Interviewer: What is the target?

Designer: It is a pyridoxamine 5'-phosphate oxidase from Pseudomonadota, or possibly one domain of it.

Interviewer: And where is the site? Here are the sequences.

Target: MMISDDCQWSQQEILSFLAAAKIPLRASFCNTKNEPMICSLWFKSDGITLWAASHENSYLIKQLKHNQTISFEVSTNEYPYKGVRGKATVELVKNNADAILHELIDKYLGNSNNQLATWLLSRASNEYAIKITPSHINSWDFSDRMPDQQQ

Starting binder: GLSEEEKKELREIMLEVIGNPEAERLLFSMLAAHTDFDDFFDIVKEALKEESDEEKRKKIIDFAINFYFQEGSQYGVSLEEFLEALKKAQ

A model of the two together, with the target as the first chain:
């Protein structure tokens, strides 16, 4: 895994940001016609490895079976602007998909929306975990350039 | 796809979150990861068939349009095709 020469964060700062972020990951992927597509995914990190989940019959899984190369971004939607962007390969994994799905539900829903959590878990046997292995990472953090926004 | 029972359950979940922007954003990502266009559109069509209140129908249509702009266009359906399908479902 390569960190860009102009990356503003250290590897540890990247890891800390990804571990704390509840912002969905934006994944860019190619469809079967080689057209670029984007979707957002719930994700968790395990070190620099990122994990998402998707149902085996989803449009996304069908496209990832053809091309396992993605770009990704996790960034704030509001000021101050900061984030991580990179390139990655994906691996579709069955054996830990249930565990990953539980962790994603805990992270994003917590104790809220029990109907959605139940619906997702009822389908867990047909879930893929998406293992995202970054090959190149860059980051930015513009917080210091406008420090007086908070008072 | 989703089974008819799974579509019914997801439709109920969708109707519970419509009008709550935070819950809608979380549902948009889940829909993108767990459905395809045909399944999503079937859910919307059935919700519109079952709803007679004009204000609630408008909220369902707005939800579907917002999903299209944020996630749904990935399915290779143009905005014009999507809107035409919604008109026919009304």
């Amino acid at each position: 895994m390569m960190i860009s020469d102009d990356c503003q964060w250290s590897q540890q700062e990247i890891l800390s940001f990804l571990a704390a972020a509840k912002i969905p990951l934006r994944a860019s992927f190619c469809n079967t016609k080689n057209e670029p597509m984007i979707c957002s995914l719930w994700f968790k990190s395990d070190g620099i490895t990122l994990w998402a989940a998707s149902h085996e019959n989803s449009y996304l899984i069908k496209q990832l079976k053809h091309n396992q190369t993605i770009s990704f971004e996790v960034s704030t939607n509001e000021y101050p602007y900061k984030g991580v962007r990179g390139k990655a390969t994906v691996e579709l994994v069955k054996n830990n998909a249930d565990a990953i799905l539980h962790e994603l539900i805990d992270k994003y829903l917590g104790n809220s929306n029990n109907q959605l959590a139940t619906w997702l878990l009822s389908r867990a046997s047909n879930e893929y975990a998406i293992k995202i292995t970054p090959s190149h990472i860059n980051s930015w953090d513009f917080s210091d350039r406008m420090p007086d926004q908070q008072q | 796809g989703l089974s008819e029972e799974e579509k019914k359950e997801l439709r109920e979940i969708m109707l519970e979150v419509i009008g709550n922007p935070e819950a809608e954003r979380l549902l948009f990502s889940m829909l993108a990861a767990h459905t395809d266009f045909d399944d999503f559109f079937d859910i919307v069509k059935e919700a519109l068939k079952e709803e007679s209140d004009e204000e609630k129908r408008k909220k369902i249509i707005d939800f579907a349009i917002n999903f299209y702009f944020q996630e749904g266009s990935q399915y290779g359906v143009s905005l014009e095709e999507f809107l035409e399908a919604l008109k026919k479902a009304q």

Designer: The small helical binder lies across strand residues of the target, including Ser40 and Ser54, and a helical stretch bearing Leu116, Trp119 and Leu120. Its first, second and fourth helices make most of the contacts. The structures and binding outcomes here are all predictions, with no measured affinities behind them.

Interviewer: What does the replacement L27H do, in the binder's second helix?

Designer: Predicted binding is reduced. Histidine still rests against the target's Leu116, as leucine does, but a polar ring is probably a poorer partner for that hydrocarbon side chain. Nearby, the binder's Leu26 gains contact with the target's Pro24, while its Met30 loses Trp119. The starting binder remains the best design so far.

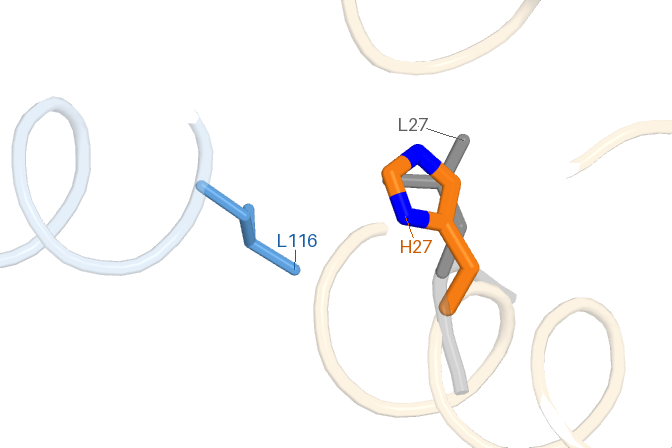
L27H beside the target's Leu116, with the old side chain in gray, the new one in orange and target residues in blue. In every panel, a dashed line is a polar contact in that particular model; the text counts only contacts that most of the models share.

Interviewer: How about H34F, further along that helix?

Designer: It is predicted to be severely damaging. The binder's His34 sits among the target's His55, Trp119, Leu120 and Glu127, and hydrogen bonds to Glu127. With phenylalanine, no reliable bound arrangement emerges, so its contacts cannot be described. Its ring has no nitrogen to offer the glutamate, which suggests that this spot needs polarity as well as a flat shape.

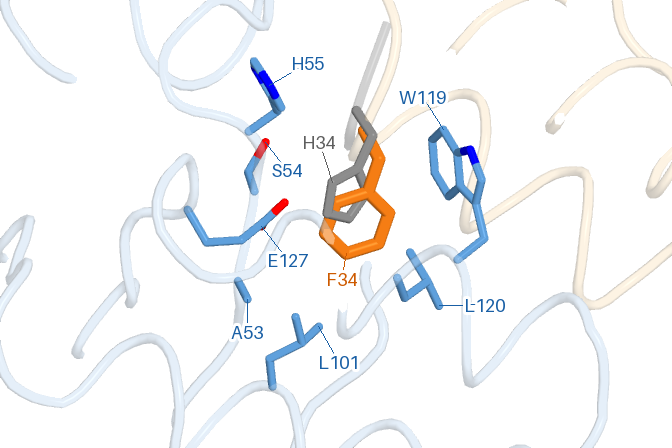
H34F with surrounding target residues, including His55, Trp119, Leu120 and Glu127.

Interviewer: And L10R, in the first helix?

Designer: Predicted affinity is far lower. The binder's Leu10 lies against the target's Trp119, and the arginine variant has no dependable placement on the target. A long, charged side chain plausibly disrupts the nonpolar cover over that tryptophan, and the positive charge of the target's nearby Arg123 could add to the trouble.

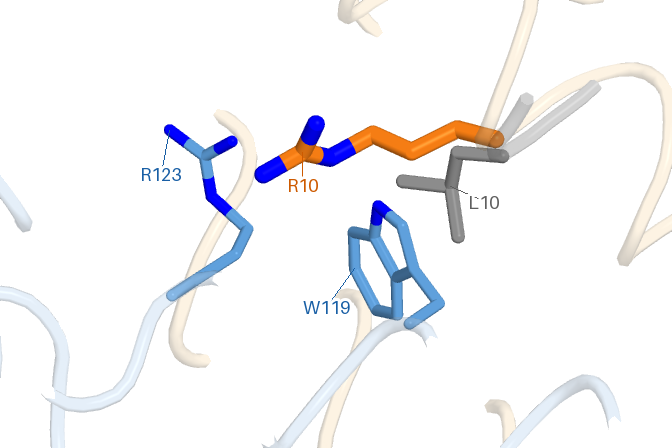
L10R near the target's Trp119 and Arg123.

Interviewer: What happens with Y75H, in the fourth helix?

Designer: This variant is a poorer predicted binder. The binder's Tyr75 leans on the target's Tyr59, whereas histidine only grazes it. The smaller, more polar ring seems to supply less of the surface that lets aromatic side chains nestle together.

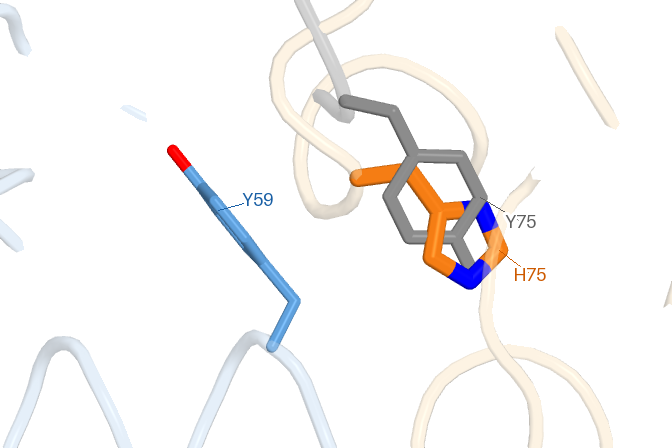
Y75H next to the target's Tyr59.

Interviewer: What about its neighbor, with Q74E?

Designer: That is predicted to destabilize the complex. The binder's Gln74 contacts the target's Met37 and forms a hydrogen bond to Tyr59 through its backbone. Glutamate gives these up, instead touching Ile38 and hydrogen bonding to that residue's backbone. The new contacts apparently do not compensate, perhaps because a charged group is costlier to shield from water than an amide.

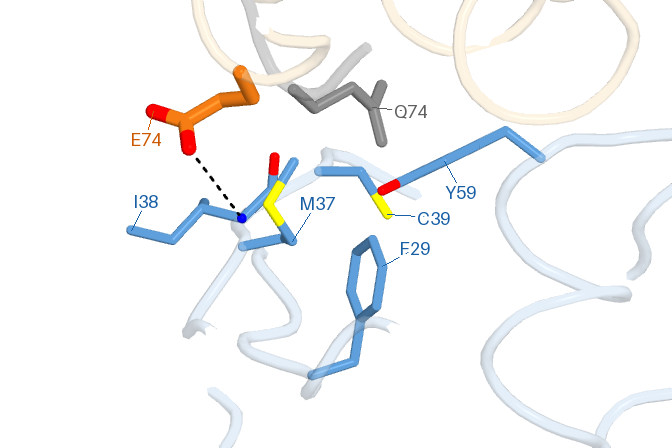
Q74E with target residues including Met37, Ile38, Cys39 and Tyr59.

Interviewer: How does S52T fare, in a binder loop?

Designer: Predicted binding is essentially unchanged. Neither serine nor threonine makes lasting contact with the target, so the extra methyl group has little to act on. The best design so far is still the starting one.

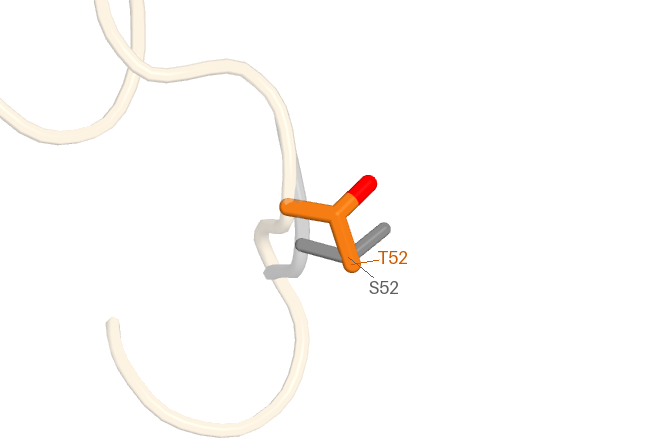
S52T, with no target residue close enough to be drawn.

Interviewer: What does S29I do, in the second helix?

Designer: It is predicted to be strongly advantageous. The binder's Ser29 offers a hydrogen bond to the target's Ser40. Isoleucine gives that up and fits against Pro24, Ser40, Leu41 and Trp42. The likely explanation is that this largely nonpolar patch gains more from being covered than from the serine's bond.

The binder's Leu26 also picks up the target's Leu109, and its Met30 picks up Trp42. One possible cost is that the binder's Arg25 comes close to the target's Arg26, which is also positive. This variant becomes the best design so far, and S29I is carried forward.

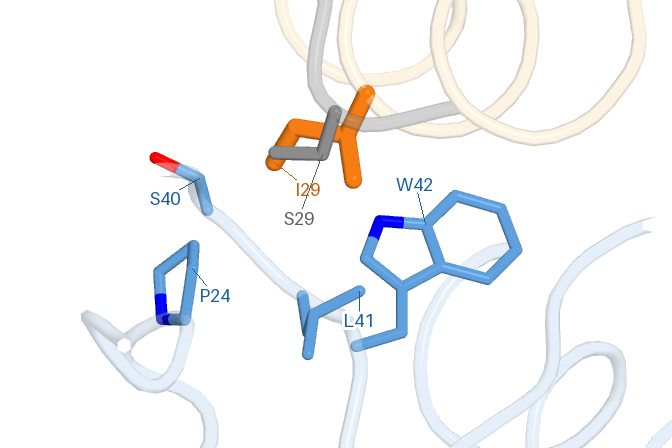
S29I among the target's Pro24, Ser40, Leu41 and Trp42.

Interviewer: On that background, what about L2M, in the opening loop?

Designer: The replacement is predicted to be tolerated, with no clear gain. Methionine keeps leucine's contact with the target's Trp119 and also reaches Arg123, which the binder's Glu6 now rests against too. Meanwhile, the binder's Leu26 and Met30 lose their contacts with Leu109 and Trp42, respectively. These shifts may offset each other, and Leu2 stays.

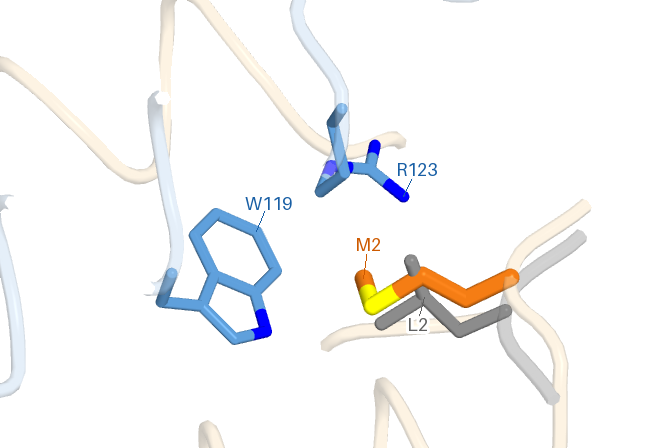
L2M beside the target's Trp119 and Arg123.

Interviewer: And L10I?

Designer: Predicted affinity is about the same. Isoleucine lies against the target's Trp119 just as leucine does. The binder's Glu6 gains contact with the target's Arg123, and its Asp36 forms a salt bridge with Lys62, without evident benefit. Taken with the arginine variant, this suggests that nonpolar character matters more here than exact branching. Leu10 is retained.

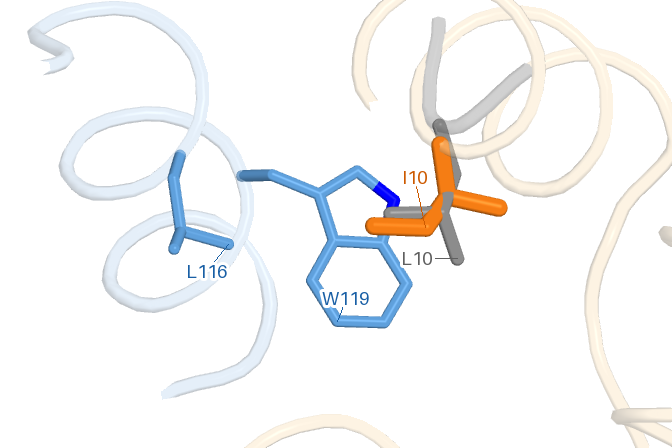
L10I near the target's Leu116 and Trp119.

Interviewer: What comes of E71R, in the fourth helix?

Designer: Predicted binding is sharply reduced. The binder's Glu71 hydrogen bonds to both the side chain and the backbone of the target's Ser40. Arginine still touches that serine but makes neither bond. Glutamate accepts hydrogen bonds while arginine's side chain donates them, so the mismatch probably explains much of the loss. The binder's Met30 also loses Trp42, and moving its Arg25 away from the target's Arg26 does not rescue the variant.

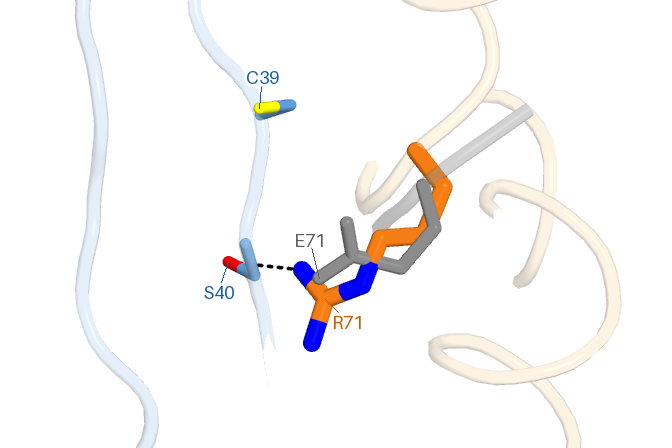
E71R beside the target's Cys39 and Ser40.

Interviewer: What about E16S, in the first helix?

Designer: This variant is a better predicted binder. The binder's Glu16 has no persistent target contact, and serine merely brushes the target's Gln115, so the contacts do not really explain the gain. E16S joins S29I in the best design so far.

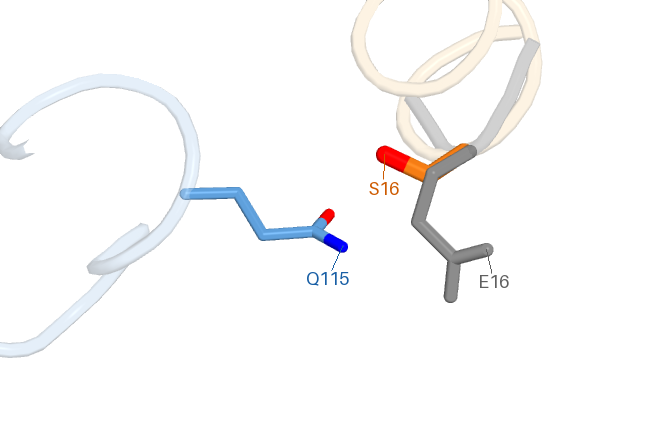
E16S near the target's Gln115.

Interviewer: How does Y75A compare with that design?

Designer: It is predicted to be damaging. By now the binder's Tyr75 is only in light contact with the target's Tyr59, and alanine just skims Met37 and Tyr59. Elsewhere, the binder's His34 no longer sits snugly against Glu127. Since histidine at position 75 also fares worse, the full tyrosine side chain seems useful, possibly by supporting the binder's own structure as well as touching the target.

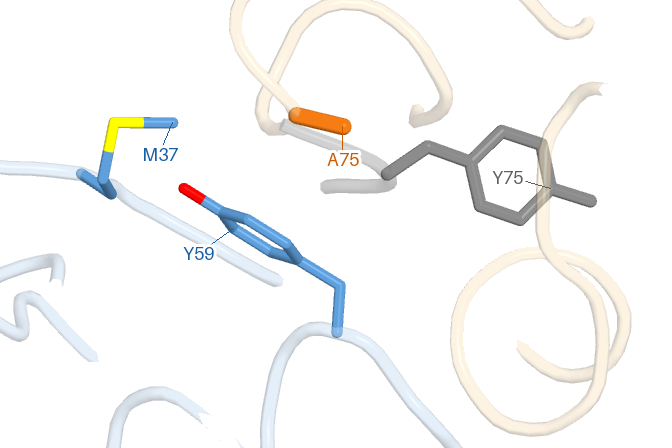
Y75A with the target's Met37 and Tyr59.

Interviewer: And S73Q, in the same helix?

Designer: Predicted binding hardly changes. Serine and glutamine both make only glancing contact with the target's Met37. The binder's Tyr75 settles more firmly against Tyr59, but that brings no clear advantage. Position 73 looks peripheral, and the serine stays.

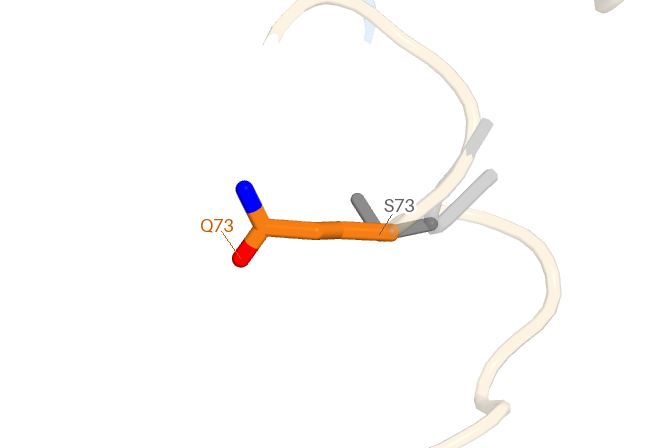
S73Q, shown without any target residue, as none lies near enough to be drawn.

Interviewer: What does A33L do, in the second helix?

Designer: It is predicted to be tolerated, leaving the best design so far in place. Like alanine, leucine touches the target's Ser54 and uses its backbone to hydrogen bond with Ser54 and the backbone of His55. It also reaches the target's Leu41, but the binder's Ile29 loses that same contact. The binder's His34 loses Trp119, and its Glu71 loses the bond to the backbone of Ser40. The extra bulk seems to redistribute contacts without improving the fit.

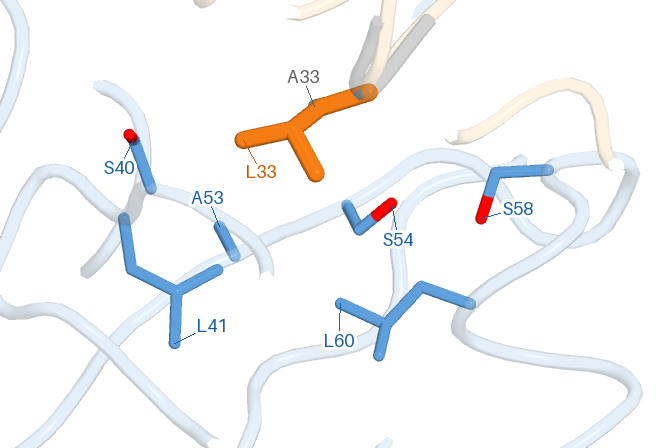
A33L among target residues including Ser40, Leu41 and Ser54.

Interviewer: What happens with I29V?

Designer: Predicted affinity is lower. Valine keeps isoleucine's contacts with the target's Ser40, Leu41 and Trp42 but, being a carbon shorter, misses Pro24. The binder's His34 also loses Trp119, although that happens with A33L at no net cost. Together with the serine result, this suggests that the patch favors a nonpolar side chain long enough to span it. Ile29 stays.

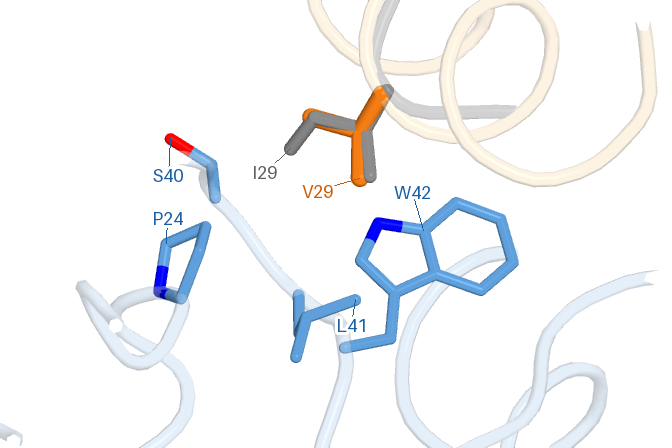
I29V among the target's Pro24, Ser40, Leu41 and Trp42.

Interviewer: Which design comes out best overall?

Designer: The one carrying S29I and E16S. It is a far better predicted binder than the starting design, with S29I providing the larger step, and its interface is modelled with confidence.

Final binder: GLSEEEKKELREIMLSVIGNPEAERLLFIMLAAHTDFDDFFDIVKEALKEESDEEKRKKIIDFAINFYFQEGSQYGVSLEEFLEALKKAQ

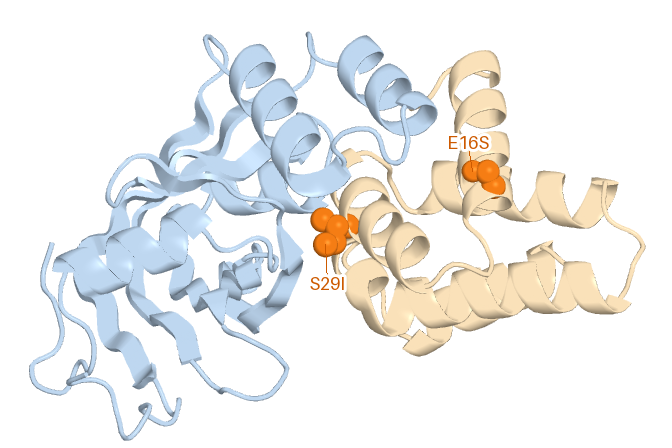
The whole final complex, with the target in pale blue, the binder in pale orange and the side chains changed by E16S and S29I as orange spheres.

Interviewer: So what does this target want from a binder?

Designer: The predictions favor nonpolar cover over its hydrophobic patches. At binder position 29, isoleucine spans the target's Pro24, Leu41 and Trp42 better than valine or serine. Leucine or isoleucine at position 10 suits the target's Trp119, and leucine at 27 suits Leu116. The binder's Ile13, Leu26 and Met30 extend this cover, though no variant tests them.

The predictions also favor specific polar partners: the binder's His34 for the target's Glu127, and its Glu71 for Ser40. Glutamine at binder position 74 and tyrosine at 75 are preferred to the alternatives tried, as is serine at 16, for unclear reasons. Positions 2, 33, 52 and 73 accept the replacements tried without gain.

The changes to avoid, on these predictions, are arginine at binder position 10 or 71 and phenylalanine at 34 above all, followed by histidine at 27, glutamate at 74 and smaller side chains at 29 or 75.